Student: The target is the bacterial oxygen regulatory protein NreC: MTQCMPPRRILIADDHGAMRRGIRDVLAECPHGQIVAEAADGHQALEMAREAQPHIAIIDYLLPLLNGRDLARALVREIPNIQVLIYTMQDRDDLLADILSSGARGYVLKSDPSWHLVAAVEALANRQPYFSGIASEALLQHFLRDTPPGASDTLNGLTTREREIVQLIAEGKINKQIAHLLGISIKTVETHRATAMHKLKIRSTAELVRYAVRNNITQA

The starting design is a 65-residue minibinder: SIREQIYKAFIILYTEFLEDLEEFQEENPPDSPEILRLTFEFADRRYAKFVKDMLKAIEEIKAAN

Structure prediction before any mutation:
Amino acid sequence: MTQCMPPRRILIADDHGAMRRGIRDVLAECPHGQIVAEAADGHQALEMAREAQPHIAIIDYLLPLLNGRDLARALVREIPNIQVLIYTMQDRDDLLADILSSGARGYVLKSDPSWHLVAAVEALANRQPYFSGIASEALLQHFLRDTPPGASDTLNGLTTREREIVQLIAEGKINKQIAHLLGISIKTVETHRATAMHKLKIRSTAELVRYAVRNNITQA
Amino acid sequence: SIREQIYKAFIILYTEFLEDLEEFQEENPPDSPEILRLTFEFADRRYAKFVKDMLKAIEEIKAAN
Repeated sequence: MTQCMPPRRILIADDHGAMRRGIRDVLAECPHGQIVAEAADGHQALEMAREAQPHIAIIDYLLPLLNGRDLARALVREIPNIQVLIYTMQDRDDLLADILSSGARGYVLKSDPSWHLVAAVEALANRQPYFSGIASEALLQHFLRDTPPGASDTLNGLTTREREIVQLIAEGKINKQIAHLLGISIKTVETHRATAMHKLKIRSTAELVRYAVRNNITQA
Repeated sequence: SIREQIYKAFIILYTEFLEDLEEFQEENPPDSPEILRLTFEFADRRYAKFVKDMLKAIEEIKAAN
């Protein structure tokens, strides 16, 4: 009598529909995973994950509304036993501290051969970390340099909420839209915005947008 | 090689960080804002320990080669 374990339930978060289709096609033959949710932005991804309680989340690093670093950090801390795979075009070695400190279990580049995605899902299903060949090389470079721990979380002292608001401002949202998206009052948005701008020593929205892009909070 | 030894150390130590976080969540289910805050604090402290342990492991690997 053969026993089959049910496949791991997978959430995909990527703002490009063609990429989500590509991920579906690659994983269609994977016996270890079943895609149960797809999100086009980080806010939608977090809400869907809370409802669907997936075992694995495959998320892009640069997502609208809530970027992949902040999304990974929230998923790992809010959803017990979730395994997060960062799957992204971003190959900058300055992302590794953010990726690792988030608690992501895997990191694969979209430029890697597609079999890495299947291997990563299998590894994460067994709670094993997975870093593709190019990602593992960047990881070694990161640790062979003098790198202070946790610096990205405390860059200029911004809290997670402040980073979220900075991203939404840089994406062109006004205070009312931010308040609606985050489920908080407009007054609270104004307070976080003012505190973030003070911590960053920034006085204009244009400066804030440039800051957000330079720090991989949002895309250009 | 030194590179292989460092990567193996990374996998072991990073897995220990993730397992300790999972154990914390098992003992402290994130069912309140207070517990969730404690989870964020624990994860940050434990990650800092992982970084320290990793740098020490690299130093030891280099000294042995």

Where does it sit?

Tutor: Two binder helices cover the target's hydrophobic Leu100, Phe131, Leu139 and Phe143 and reach its basic Arg73, Arg77, Arg105 and Arg127. All structures and binding changes here are computed, not measured.

Student: The first trial is I6M/L36M. Binder Ile6 rests on target Leu140 and Leu144, and binder Leu36 on target Arg77 and Glu78. What happens?

Tutor: The pair ranks worse than the start. The binder sits differently, with Met6 grazing target Asp93 and Met36 lacking a steady partner. Either swap could be responsible.

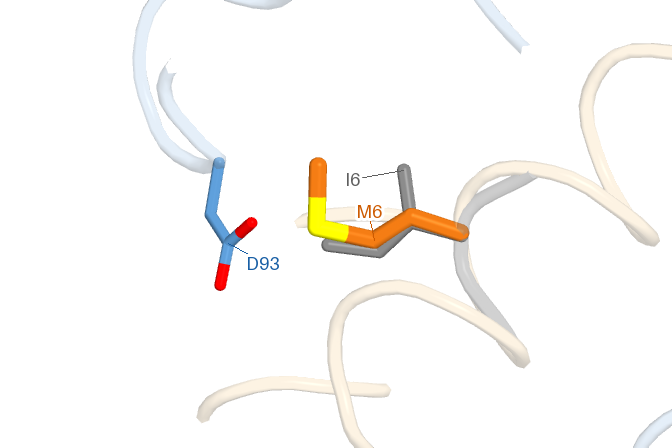
I6M near target Asp93, with the old binder overlaid on the new pose; old side chain gray, new orange, target residues blue. These views use one predicted model apiece and draw its polar contacts as dashes; the discussion ignores those that don't recur across predictions.

Student: What about Q25R? Binder Gln25 hydrogen-bonds to the backbone of target Val76 and Arg77.

Tutor: The modelled interaction gets weaker. In a different pose, Arg25 only brushes target Gln128. A long, positive side chain may fit poorly beside target Arg77.

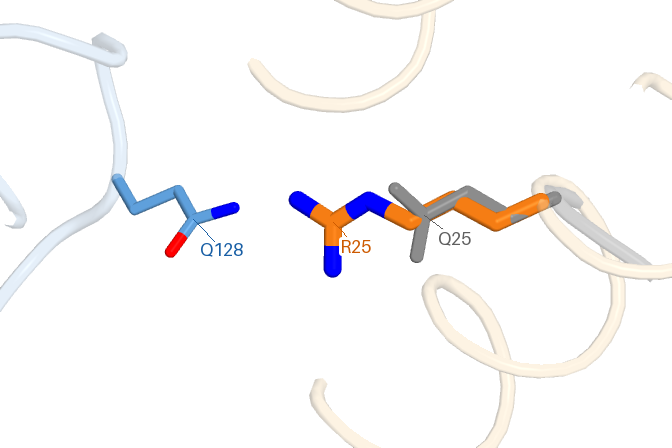
Q25R near target Gln128, with the old binder overlaid on the new pose.

Student: And L18E, where the leucine lies against target Gly103 and Arg105?

Tutor: It is predicted to destabilize the complex greatly. Glu18 finds no lasting contact, the pose shifts, and binder Arg3 loses its salt bridge to target Glu137. Despite the nearby arginine, this spot seems to need nonpolar packing.

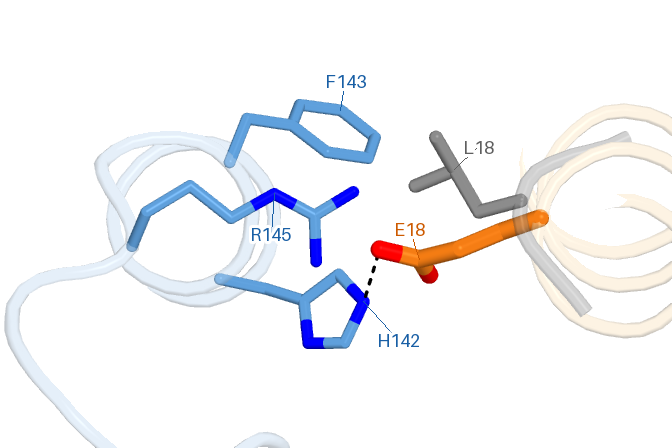
L18E with target His142, Phe143 and Arg145, the old binder overlaid on the new pose.

Student: Binder Ala43 hardly reaches target Arg77. What does A43F do?

Tutor: It ranks far worse. Phe43 meets target Ser101, Ser102 and Gly103, but the binder shifts and its Phe10 leaves target Phe143. The ring probably needs more room than the original pose allows.

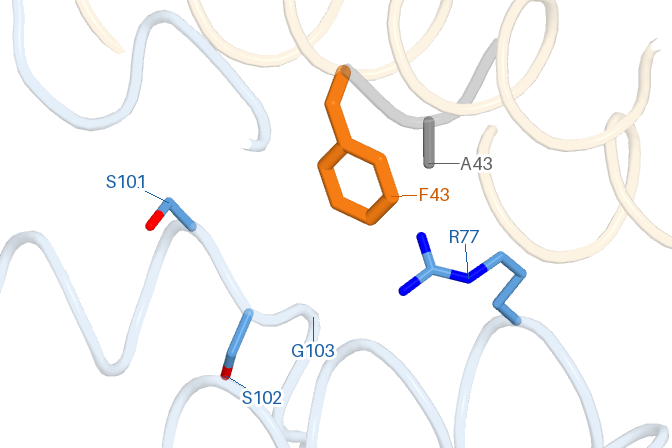
A43F with target Arg77, Ser101, Ser102 and Gly103.

Student: How about Y14E/L55E? Binder Tyr14 contacts target Leu100 and Phe131 and hydrogen-bonds to the backbone of Leu100 and Ala104. Binder Leu55 skims target Phe143.

Tutor: Predicted binding diminishes sharply, and the binder cannot be placed reliably. Losing tyrosine's ring and hydroxyl is a plausible cause, though Glu55 may contribute.

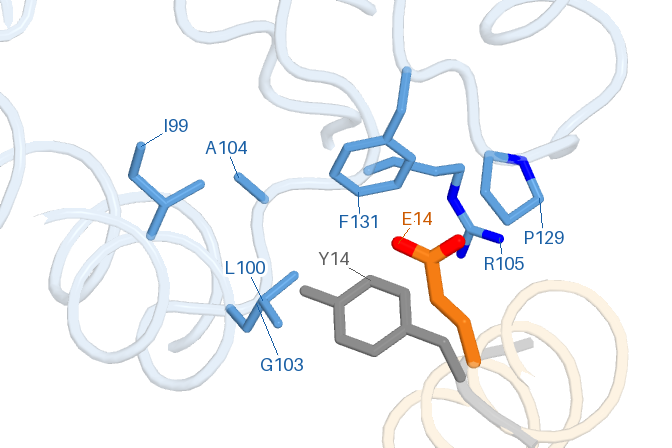
Y14E overlaid on the earlier pose, with target Leu100, Ala104 and Phe131.

Student: L18D again replaces the leucine beside target Gly103 and Arg105. How does aspartate fare?

Tutor: It ranks far worse, with no trustworthy pose. As with glutamate, shielding a carboxylate from water here is probably costly.

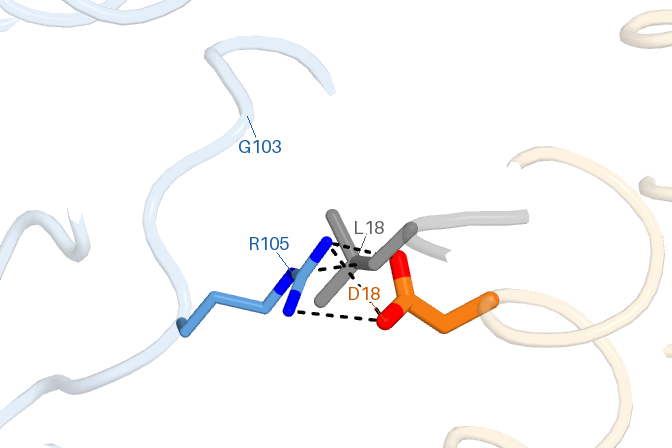
L18D with target Gly103 and Arg105.

Student: What of E22Q/P30R? Binder Glu22 forms salt bridges with target Arg105 and Arg127 and a hydrogen bond with Gln83. Binder Pro30, in a loop, touches target Glu78 and Pro80.

Tutor: The pair is predicted to destabilize the complex. Gln22 hydrogen-bonds to target Asn81 and Arg127, while Arg30 has no regular partner. The cost could lie in the lost charge, the lost proline, or both.

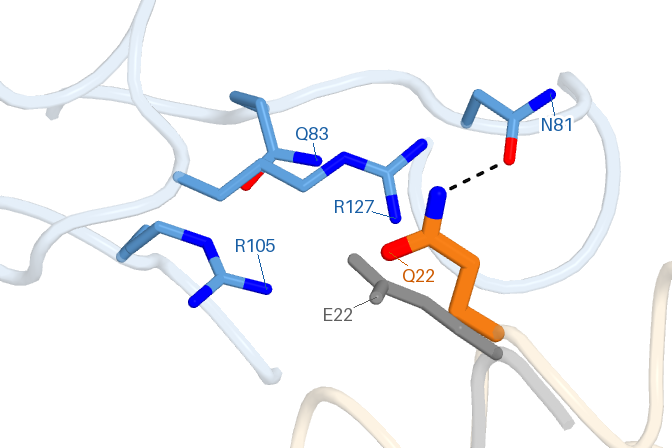
E22Q with target Asn81, Gln83, Arg105 and Arg127.

Student: And D44E/Y47I? Binder Asp44 pairs with target Arg73 and Arg77, and binder Tyr47 covers target Leu100 and Ser101.

Tutor: The modelled interaction gets much weaker, and the pose is uncertain. The charge is retained, so the acid's length or the missing ring may matter.

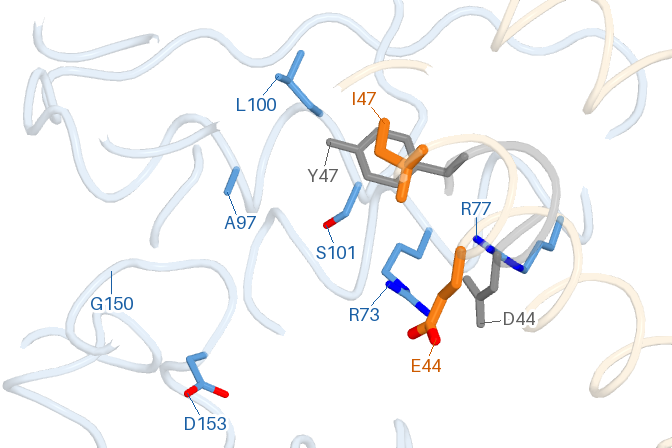
D44E/Y47I with target Arg73, Arg77, Leu100 and Ser101.

Student: Binder Phe10 nestles among target Leu100, Phe131, Leu139 and Phe143, while binder Leu36 meets target Arg77 and Glu78. What follows from F10M/L36F?

Tutor: It ranks far worse. Of those target residues, Met10 keeps only Leu139 and Phe143, and Phe36 only Glu78. Methionine may fill the hydrophobic patch less fully, but this trial isolates neither swap.

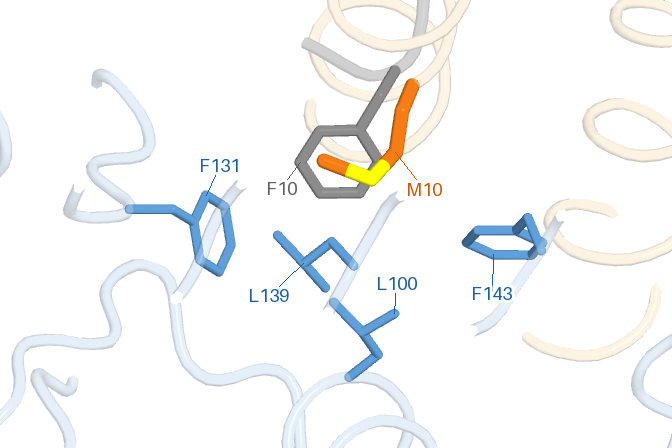
F10M with target Leu100, Phe131, Leu139 and Phe143.

Student: What about F40D? Binder Phe40 lies against target Arg73 and Arg77.

Tutor: It is predicted to stabilize the complex and becomes the best design so far. Asp40 forms salt bridges with both arginines and a hydrogen bond with target Thr160. An acid likely complements this positive patch better than a ring does.

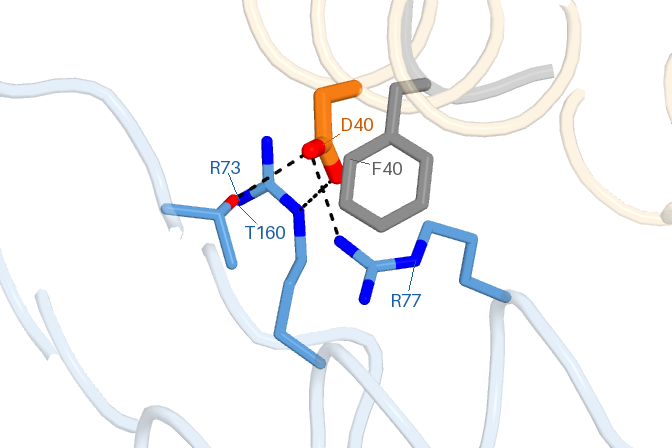
F40D with target Arg73, Arg77 and Thr160.

Student: With Asp40 carried forward, E22Y replaces the glutamate bridging target Arg105 and Arg127. How does it compare?

Tutor: It ranks about the same and is not kept. Tyr22 lies against target Asn81, Gln83 and Arg127, hydrogen-bonding to Gln83 and the Ile82 backbone. Binder Glu19 takes over both salt bridges, which may help compensate.

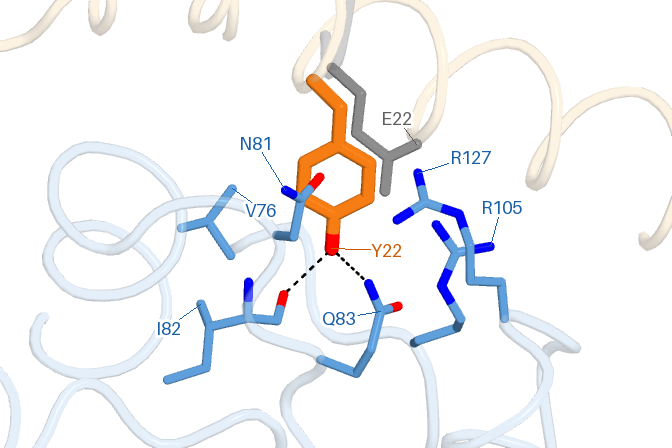
E22Y with target Asn81, Ile82, Gln83, Arg105 and Arg127.

Student: And P33E/L36F? Binder Pro33 has no steady partner, and binder Leu36 still touches target Arg77 and Glu78.

Tutor: The pair is predicted to boost binding and joins Asp40 in the best design so far. Glu33 forms a salt bridge with target Arg161, while Phe36 keeps leucine's partners. The added charge pair may explain the gain, though the ring could contribute.

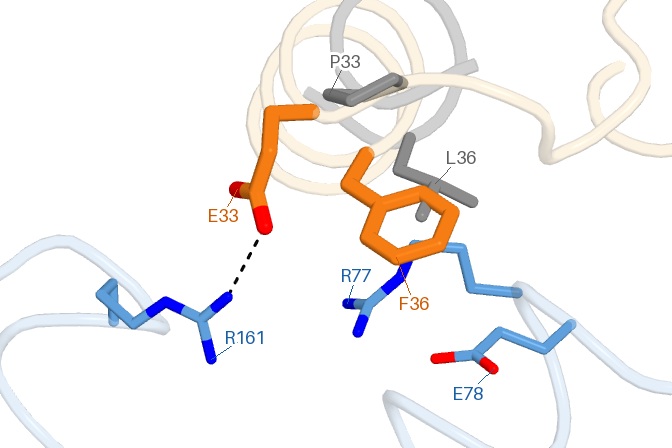
P33E/L36F with target Arg77, Glu78 and Arg161.

Student: What does F10Y/I11L do? Binder Phe10 occupies the patch around target Leu100 and Phe143, and binder Ile11 grazes target Pro129 and Phe131.

Tutor: The modelled interaction weakens greatly. The binder adopts another pose, with Tyr10 on target Phe131 and Ile134, and Leu11 on target Glu171 and Thr218. The oily patch may tolerate a hydroxyl poorly, although the neighbouring swap clouds that reading.

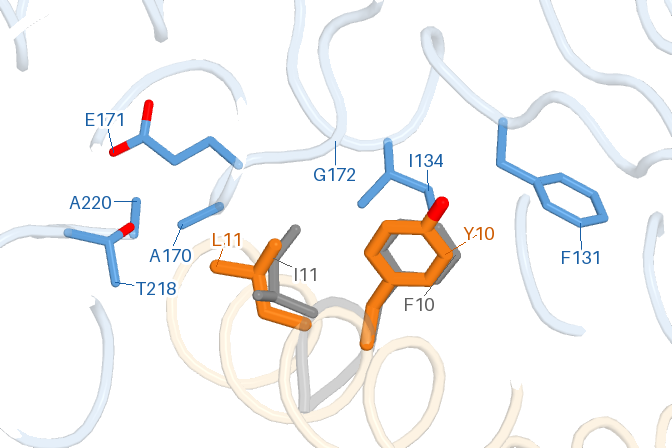
F10Y/I11L with target Phe131, Ile134, Glu171 and Thr218, the old binder overlaid on the new pose.

Student: How about F36L/Y47V? Binder Phe36 contacts target Arg77 and Glu78, and binder Tyr47 contacts target Leu100 and Ser101.

Tutor: It ranks far worse. Leu36 retains target Arg77, but Val47 scarcely reaches tyrosine's partners, and binder Phe10 loses target Phe143. Both trials that shorten position 47 suggest its reach matters, though each includes another swap.

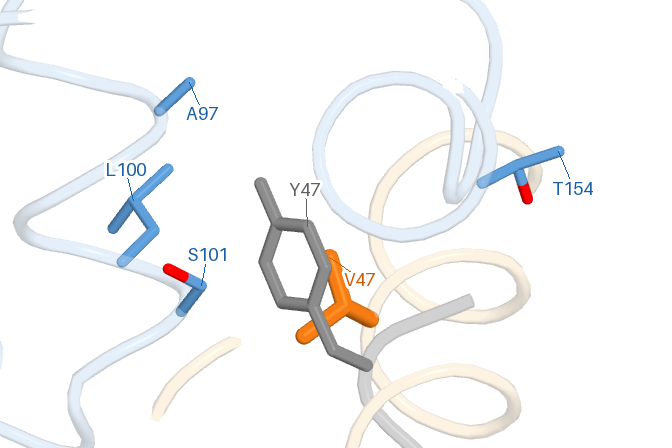
Y47V with target Ala97, Leu100, Ser101 and Thr154.

Student: E33L replaces the glutamate paired with target Arg161. What is the result?

Tutor: It is predicted to diminish binding. Leu33 makes no lasting contact. As a lone swap, it supports the idea that the salt bridge is useful.

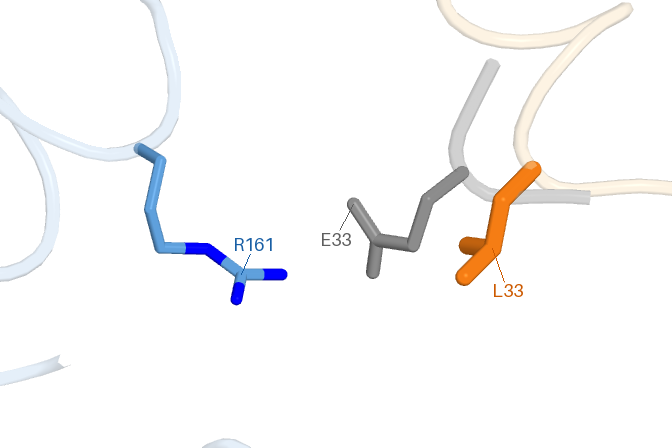
E33L with target Arg161.

Student: And I6V/L18I? Binder Ile6 touches target Leu140 and Leu144, and binder Leu18 touches target Gly103 and Arg105.

Tutor: Predicted binding is essentially unchanged, so neither swap is kept. Val6 retains target Leu140, and Ile18 retains target Arg105. Both stay nonpolar and branched, which may explain the tolerance.

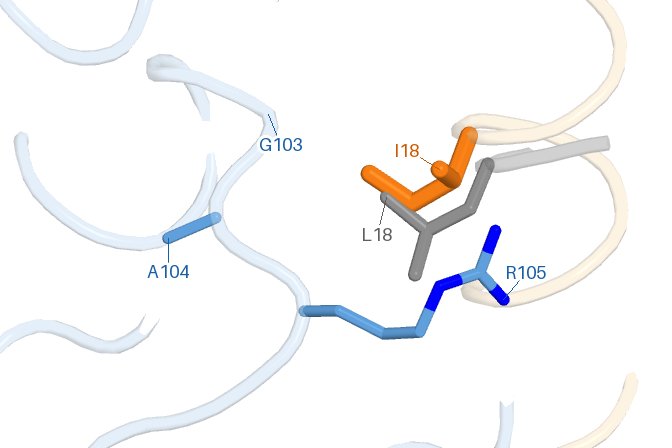
L18I with target Gly103, Ala104 and Arg105.

Student: What about T39F/D40N? Binder Thr39 leans on target Arg77, while binder Asp40 bridges target Arg73 and Arg77 and hydrogen-bonds to Thr160.

Tutor: It ranks about level and is not adopted. Asn40 hydrogen-bonds to both arginines, and Phe39 spreads over target Arg73, Val76 and Arg77. The extra packing may offset the lost salt bridges.

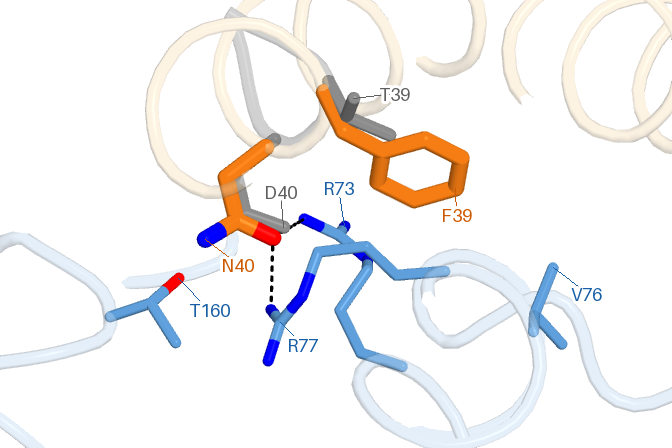
T39F/D40N with target Arg73, Val76, Arg77 and Thr160.

Student: Which design is best overall?

Tutor: The one carrying P33E/L36F/F40D, which ranks far better than the start and has a confidently predicted interface: SIREQIYKAFIILYTEFLEDLEEFQEENPPDSEEIFRLTDEFADRRYAKFVKDMLKAIEEIKAAN

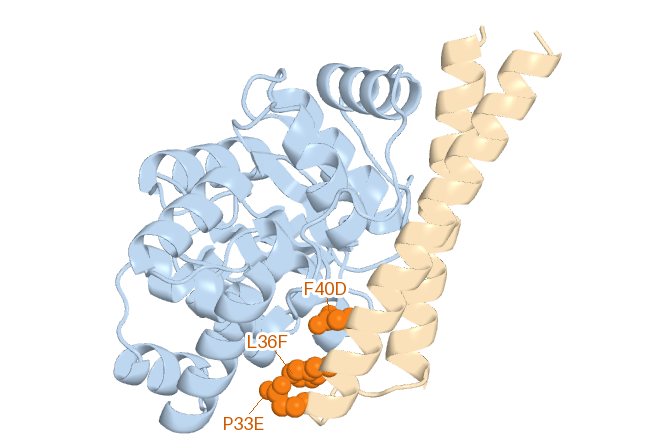
The final complex, with the target pale blue, the binder pale orange and the P33E/L36F/F40D side chains as orange spheres.

Student: So what does this target want from a binder?

Tutor: The predictions favor aromatic side chains at binder positions 10, 14 and 47, gathered around target Leu100, with Tyr14 also bonding to the target's backbone. That evidence comes from paired swaps. Branched nonpolar residues suit binder positions 6 and 18, and binder Phe50, Met54 and Ile58 cover target Phe143.

Around that core, they favor acids facing the target's arginines: binder Glu33 for Arg161, binder Asp40 and Asp44 for the Arg73 and Arg77 patch, and binder Glu22 for Arg105 and Arg127. Tyr22, or Asn40 together with Phe39, serves the binder about equally well. Its Phe36 fits, though any separate benefit is unresolved.

They disfavor acids at binder position 18, a bulky ring at 43, arginine at 25, leucine at 33, and combinations that disturb the aromatic core.